Scientist: The target is a phage head-tail adapter protein from Lachnospiraceae, possibly just one domain of it: MARKKQKSYSDGIAELYRKKDPESNVKSLDDLEYLGFLYYTEKSNRQQDVEFAQQLGTTLSLKIATPDDGNMDSSRNVVIGDTIYAIIYIDRSRAEQELYFYLEEVRKIE

The starting nanobody, numbered sequentially along its chain, is: EVQLVESGGGLVQAGGSLRLSCVASGISSSLDAAAWYRQPPGNERDWVATIRGKYLFYADSVKGRFTVSRDNAKNTLYLQMNSLEPEDTATYYCWDLRRPIWGQGTLVTVSS

A model of the two together, with the target as the first chain:
């Protein structure tokens, strides 16, 4: 029997939020509605990831992997620690059963 | 090294109340961004409540019955659980949202 390869999402919890008003800028958690969370692990940014974000007119601040929960709604915000992120892109790896979130920092929670 | 220690669990009859505590120890430890989770016997860990400063979030299953709060002077996170039901039976864990640290958990058993 081949040795089982285990996924680990031990870097913390990524909280998911949606905007209360889709047309407004996110200034604080007051602008957001809590949806839930995912366990995550941070991934290294590859050069092609950085170039992809630049092509979209954004800056890649953080890349994370989570278990694939089927939700690919990039209009949400992600909060990790004290930082609110916008989602640049969500990439699905069906082979690894993971989602990769490409995140741009919006602001710190005060 | 930061450690989280939950306490206040026990056996309680349905309809009763318990207050759980989570104390963070260690250098630079703070629970101003923290959450409660629970793991029912034989089941996966479920989210219960989150506190981030003035912001409070609750799972639908506990809204109106559970209240999360924090005592800044004591660096202690609380979960007040009222109107307990047998379905609330679980080991309760606190979680520091800024660091990947689980506590050891405290068992709550709600008898019918």
């Amino acid at each position: 029997m081949a040795r089982k390869k285990q996924k680990s999402y031990s870097d913390g919890i990524a909280e998911l939020y949606r905007k209360k008003d889709p047309e407004s800028n996110v200034k604080s958690l007051d602008d957001l509605e809590y949806l839930g969370f995912l366990y995550y692990t941070e991934k290294s940014n590859r050069q092609q990831d950085v170039e992809f974000a630049q092509q979209l007119g954004t800056t890649l601040s953080l890349k994370i992997a989570t278990p694939d929960d089927g939700n690919m709604d990039s209009s949400r915000n992600v909060v990790i620690g004290d930082t609110i992120y916008a989602i640049i892109y969500i990439d699905r790896s069906r082979a690894e059963q993971e989602l990769y979130f490409y995140l741009e920092e919006v602001r710190k929670i005060e | 090294e930061v450690q989280l220690v939950e306490s206040g669990g026990g056996l309680v009859q349905a309809g009763g109340s318990l207050r759980l505590s989570c104390v963070a120890s260690g250098i630079s430890s703070s629970l101003d961004a923290a959450a409660w989770y629970r793991q029912p016997p034989g089941n996966e860990r479920d989210w219960v409540a989150t506190i981030r400063g003035k912001y409070l979030f609750y799972a639908d299953s506990v809204k109106g019955r559970f209240t999360v709060s924090r005592d800044n002077a004591k660096n202690t996170l609380y979960l007040q659980m009222n109107s307990l039901e047998p379905e609330d039976t679980a080991t309760y864990y606190c979680w520091d949202l800024r660091r990947p640290i689980w506590g050891q958990g405290t068992l709550v058993t709600v008898s019918s």

All structures and binding effects here are computed, not measured.

What is the verdict on L97I, in the binder's CDR3?

Colleague: Leu97 has no contacts we can trust, since the starting design has no reliable placement. The mutation is predicted to be highly beneficial and gives us our working design. Ile97 rests against the target's Ile13 and Glu15, so its branched shape may suit that strand surface.

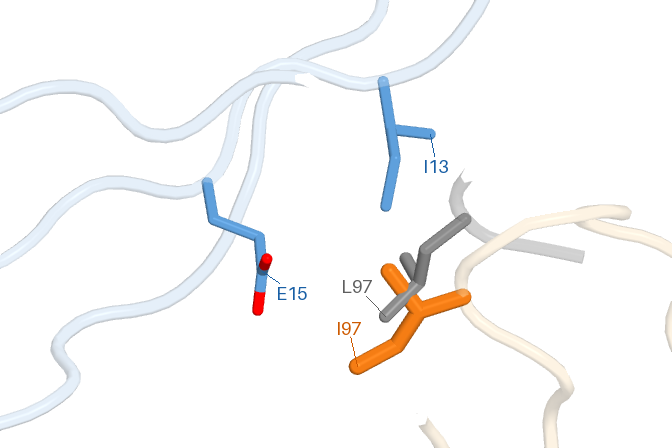
L97I beside target Ile13 and Glu15, with the old side chain gray, the new one orange and target residues blue. Throughout, dashed lines are the polar contacts of just the one model drawn; the text goes by what most predictions agree on, which may be fewer bonds.

Scientist: In CDR2, Phe57 lies against the target's Tyr17, Leu29, Glu33 and Tyr34. Would F57K strengthen binding?

Colleague: No, predicted binding weakens sharply, and the binder's position becomes uncertain. A flexible, charged lysine probably cannot replace a ring among these largely hydrophobic neighbours.

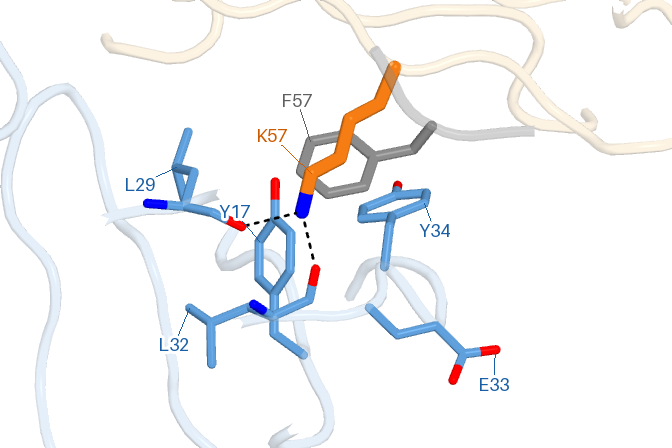
F57K with target Tyr17, Leu29, Glu33 and Tyr34.

Scientist: Does F57I, at that same patch, reduce affinity?

Colleague: Yes, predicted affinity falls steeply, again without a dependable binding geometry. Being hydrophobic seems insufficient, and the ring's flat shape may matter.

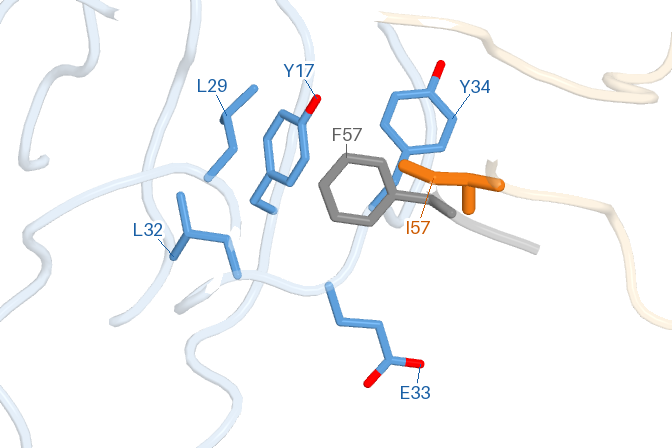
F57I with target Tyr17, Leu29, Glu33 and Tyr34.

Scientist: Arg52, in CDR2, forms salt bridges with the target's Glu15 and Asp82, hydrogen-bonds to the Gly81 backbone and touches Leu29 and Ile109. Your verdict on R52H?

Colleague: Very detrimental in the prediction, with no clear placement. Histidine is shorter and mostly uncharged, so it probably cannot bridge both acids.

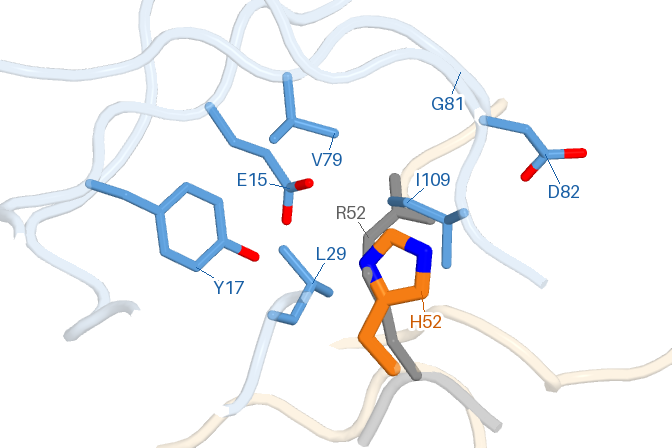
R52H with target Glu15, Leu29, Gly81, Asp82 and Ile109.

Scientist: Nearby Thr50 only grazes the target's Glu15 and Tyr34. Would T50L+R52L, which also replaces that bridging arginine, strengthen binding?

Colleague: No, binding is expected to be much weaker, and the complex is poorly defined. Losing the arginine is a plausible cause, though the two mutations aren't separated here.

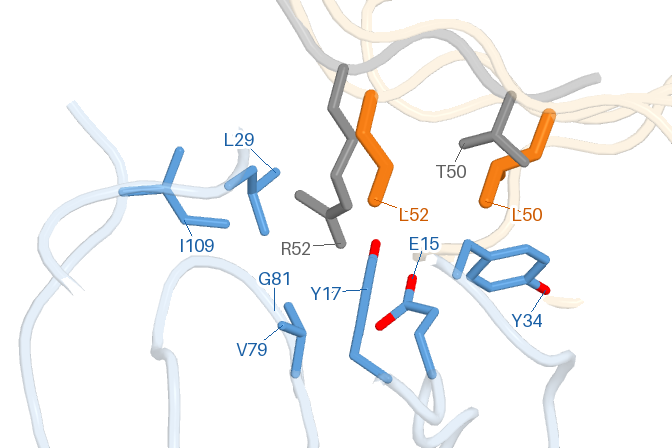
T50L+R52L with target Glu15, Leu29, Tyr34 and Gly81.

Scientist: Does T50S+K54Q reduce affinity? Thr50 makes those light contacts, and Lys54, also in CDR2, has no consistent partner.

Colleague: Yes, greatly, by prediction, and the docking becomes unreliable. The old contacts don't explain so large a loss.

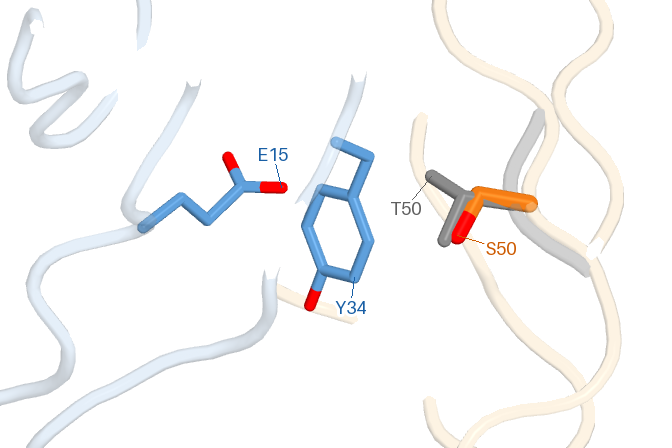
T50S, laid onto the earlier design's pose, with target Glu15 and Tyr34.

Scientist: Gly53 in CDR2 has no lasting contact either. What's the verdict on G53R?

Colleague: Predicted to be beneficial, and it joins the working design. Arg53 forms a salt bridge with the target's Asp82 and meets Ile109 through both packing and a backbone hydrogen bond. The binder's Tyr55 also reaches Ile109, while Phe57 loses Glu33. A long, positive side chain seems to suit this acidic loop region.

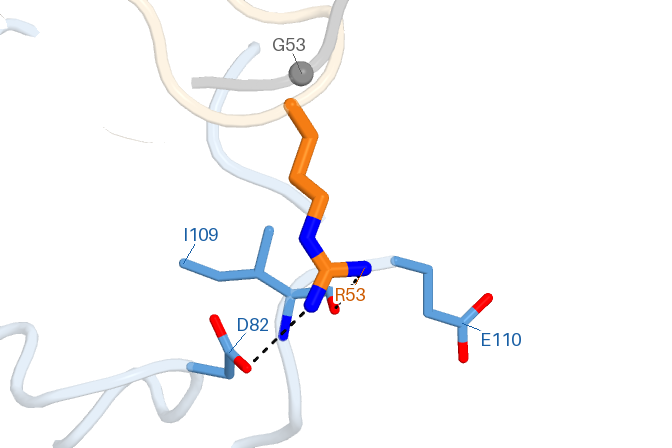
G53R with target Asp82, Ile109 and Glu110.

Scientist: With Arg53 present and Arg52 still bridging Glu15 and Asp82, would R52H now strengthen binding?

Colleague: No, the modelled binding is far weaker. His52 keeps Leu29, Ile109 and the Gly81 backbone and hydrogen-bonds to Glu15, but both salt bridges vanish. Although the binder's Trp102 gains the target's Phe37 and Tyr39, that apparently cannot replace the charge pairing.

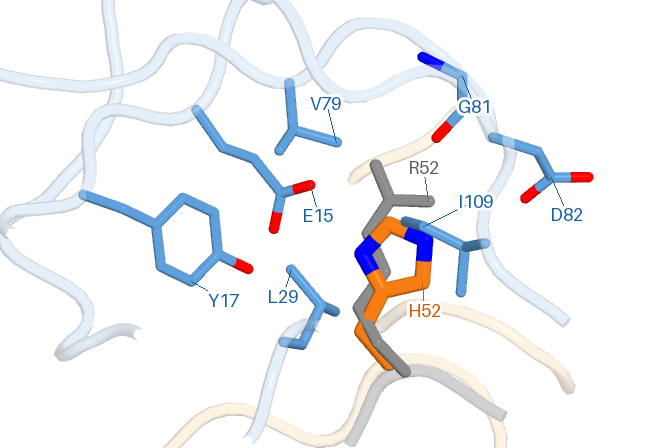
R52H with target Glu15, Leu29, Gly81, Asp82 and Ile109.

Scientist: Our Ile97 sits on the target's Ile13 and Glu15. Does I97W reduce affinity?

Colleague: Yes, the predicted drop is large. Trp97 touches the same residues, but the binder's Arg52 loses Ile109 and its Pro100 loses Tyr39. The bulky ring may disturb the fit around it.

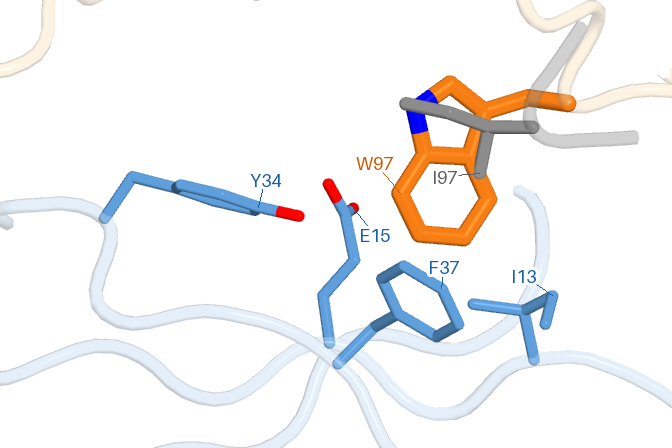
I97W with target Ile13, Glu15, Tyr34 and Phe37.

Scientist: Phe57 now covers the target's Tyr17, Leu29 and Tyr34. What's the verdict on F57I in this setting?

Colleague: Strongly detrimental, as modelled, with no trustworthy placement. Arg53 evidently doesn't make the ring dispensable.

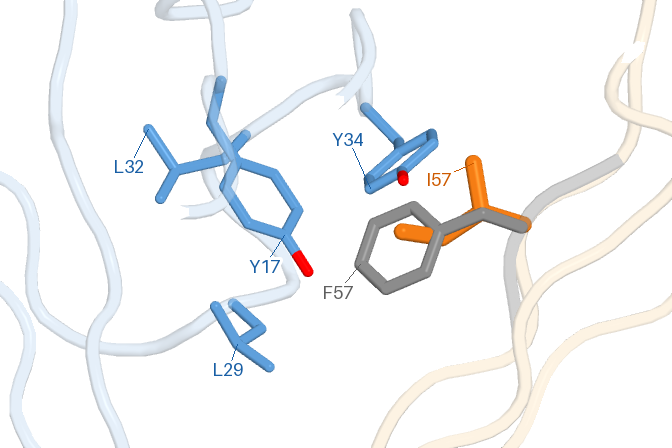
F57I, laid onto the earlier design's pose, with target Tyr17, Leu29 and Tyr34.

Scientist: Would R52L+I97V strengthen binding? It changes both the arginine between the acids and the isoleucine on Ile13 and Glu15.

Colleague: No, computed binding is much weaker, and the binder sits differently. Leu52 touches the target's Glu15, Tyr34 and Phe37. Val97 meets Ile13 and Phe37, and its backbone hydrogen-bonds to Tyr39. The missing salt bridges may release the original arrangement, but valine could contribute too.

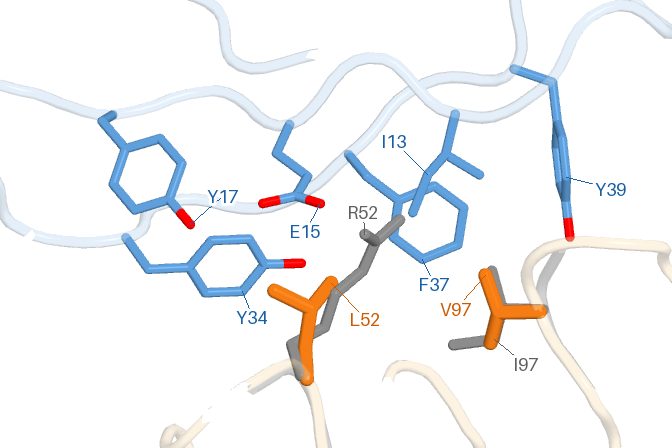
R52L+I97V, with the old binder laid onto the new pose, near target Ile13, Glu15, Tyr34 and Phe37.

Scientist: Thr50 brushes Glu15 and Tyr34, while Pro100 in CDR3 contacts the target's Ile13 and Tyr39. Does T50L+P100I reduce affinity?

Colleague: No, it raises predicted affinity, and both mutations enter the working design. Leu50 settles against Tyr34, and Ile100 against Gly12 and Ile13. Elsewhere Arg52 packs against Glu15 and Phe57 regains Glu33, while Ile97 loses Glu15. Better hydrophobic packing is plausible, though neither mutation can take the credit alone.

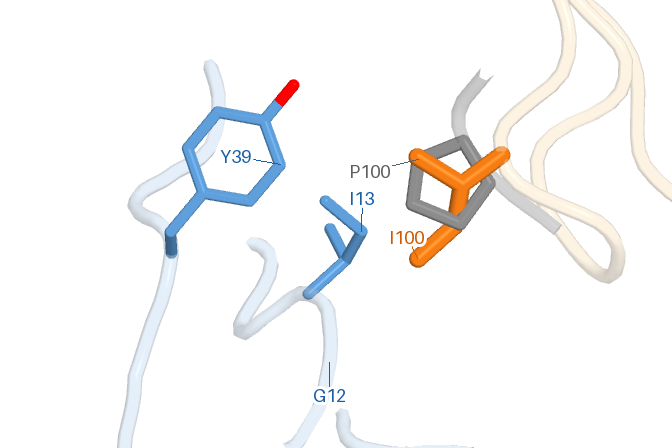
P100I with target Gly12, Ile13 and Tyr39.

Scientist: Tyr55 in CDR2 spans the target's Ser28, Leu29, Asp30 and Ile109. Your verdict on Y55K?

Colleague: Predicted to be detrimental. Lys55 keeps Leu29 and gains a salt bridge with Asp30, but gives up Ser28 and Ile109, and Phe57 loses Leu29. Broad ring coverage seems worth more here than a charge pair.

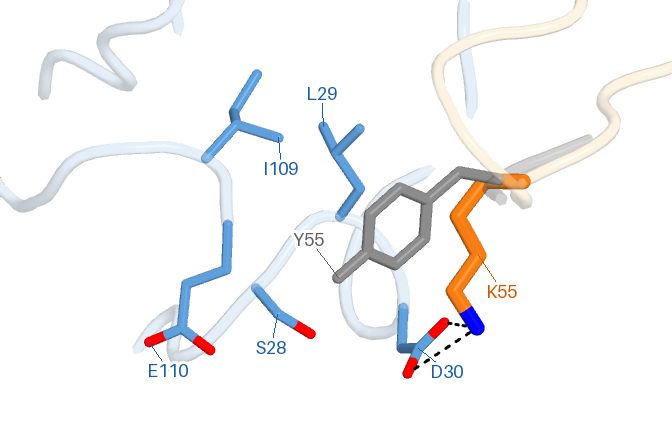
Y55K with target Ser28, Leu29, Asp30 and Ile109.

Scientist: Ile100 rests on Gly12 and Ile13. If the binder carried I100K, would binding strengthen?

Colleague: No, it is predicted to weaken greatly. Lys100 leaves that patch and hydrogen-bonds to the target's Tyr40. Some packing appears elsewhere, but Arg53 loses its salt bridge to Asp82. Seeking a polar partner may pull the interface out of line.

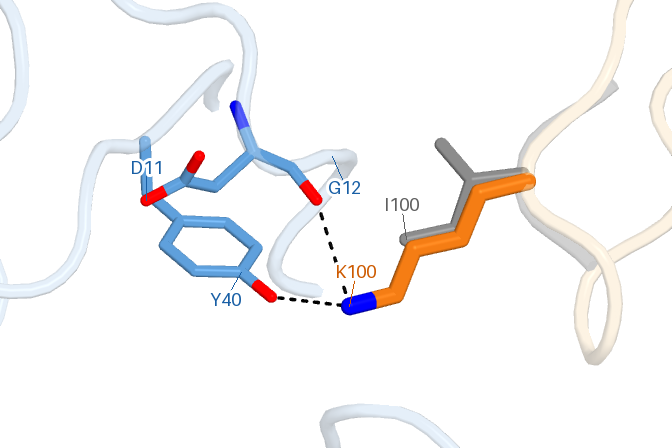
I100K, with the old binder laid onto the new pose, near target Asp11, Gly12 and Tyr40.

Scientist: Phe57 again contacts Tyr17, Leu29, Glu33 and Tyr34. Does F57Y reduce affinity?

Colleague: Yes, by prediction, though less severely than the earlier replacements. Tyr57 trades packing against Leu29 for a hydrogen bond to its backbone, and Tyr55 loses Ser28. The ring probably preserves much of the fit, while the hydroxyl nudges it aside.

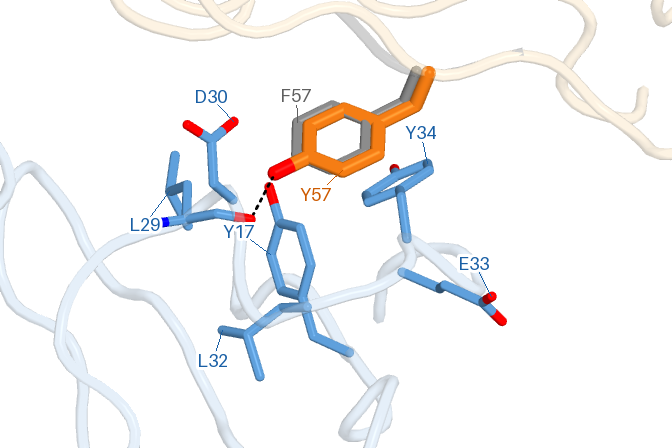
F57Y with target Tyr17, Leu29, Glu33 and Tyr34.

Scientist: And the verdict on I100H, replacing the isoleucine over Gly12 and Ile13?

Colleague: About neutral in the prediction, so the working design keeps Ile100. His100 touches the target's Ile13, Phe37 and Tyr39 and hydrogen-bonds to Tyr39. These contacts may offset the loss of Gly12.

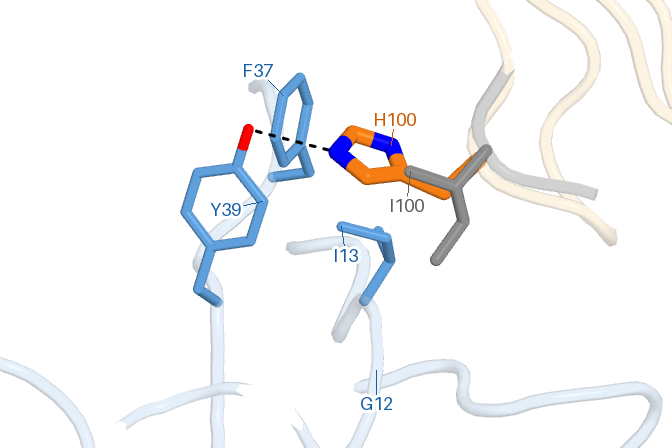
I100H with target Gly12, Ile13, Phe37 and Tyr39.

Scientist: Would R52E+I100N strengthen binding? It replaces the arginine pairing with Glu15 and Asp82 and the isoleucine on Gly12 and Ile13.

Colleague: No, expected binding is far weaker, and the binder shifts. Glu52 only skims the target's Phe37, Asn100 scarcely reaches Tyr9, and Arg53 loses its bonds to Asp82 and Ile109. Repulsion between acids is a likely factor, but asparagine's share is unknown.

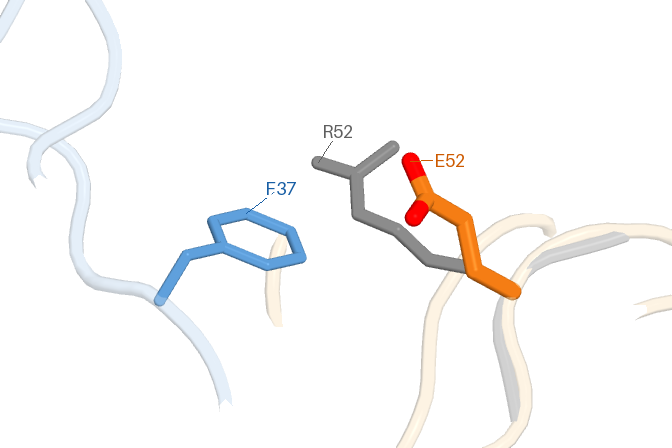
R52E, with the old binder laid onto the new pose, near target Phe37.

Scientist: Leu50 leans on Tyr34, and Tyr55 covers Ser28, Leu29, Asp30 and Ile109. Does L50P+Y55L reduce affinity?

Colleague: Yes, heavily in the prediction, leaving the placement unresolved. Proline may distort the binder's backbone and leucine offers less surface than tyrosine, so either could be responsible.

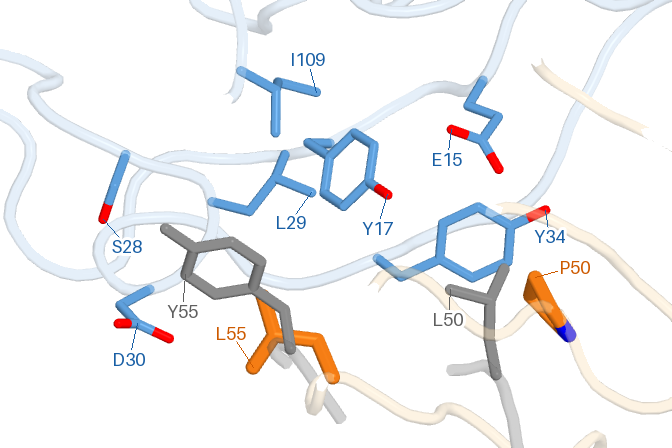
L50P+Y55L with target Ser28, Leu29, Asp30, Tyr34 and Ile109.

Scientist: Arg98 in CDR3 forms another salt bridge with Asp82. What's the verdict on Y55L+R98S, changing it along with that same tyrosine?

Colleague: Highly detrimental, as computed. Leu55 keeps only Leu29 and Asp30, and Ser98 finds no stable partner. The binder's Trp47 gains the target's Leu35, but Arg52 and Arg53 lose contacts with Ile109. Reduced coverage and lost charge pairing may both contribute.

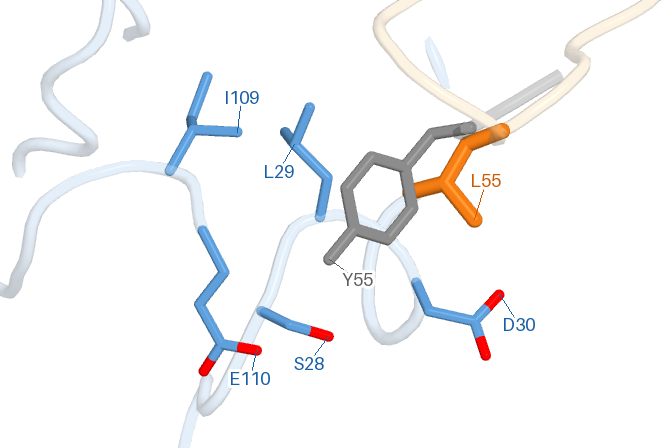
Y55L with target Ser28, Leu29, Asp30 and Ile109.

Scientist: Which design comes out best overall?

Colleague: The one carrying T50L+G53R+L97I+P100I. It has a confidently modelled interface and is predicted to bind far better than the start.

Its sequence is: EVQLVESGGGLVQAGGSLRLSCVASGISSSLDAAAWYRQPPGNERDWVALIRRKYLFYADSVKGRFTVSRDNAKNTLYLQMNSLEPEDTATYYCWDIRRIIWGQGTLVTVSS

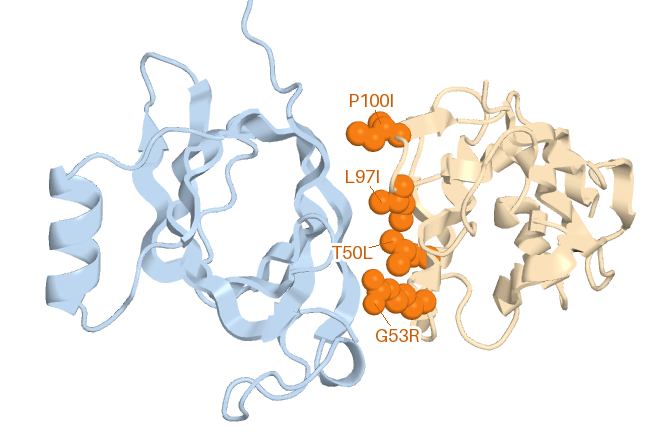
The final complex, with the target pale blue, the binder pale orange and side chains that differ from the start as orange spheres.

Scientist: So what does this target want from a binder?

Colleague: The predictions favor positive charge facing its Glu15 and Asp82. The binder's Arg52 bridges both, and Arg53 and Arg98 also pair with Asp82, although Arg98 is never changed alone. They favor rings around the target's Leu29, with the binder's Phe57 extending to Tyr17 and Tyr34 and its Tyr55 reaching Ile109.

Hydrophobic packing supplies the rest. The binder's Leu50 and framework Trp47 meet the target's Tyr34, while its Trp95 and framework Tyr37 meet the target's Phe37. Trp95 and Ile100 cover Ile13, and histidine does about as well at 100. Isoleucine is favored at 97, though it shows no direct contact in the final complex.

The predictions argue against replacing Arg52 or Phe57, putting tryptophan at 97, or putting lysine at 55 or 100. Here a new hydrogen bond or salt bridge seems a poor trade when it costs existing packing.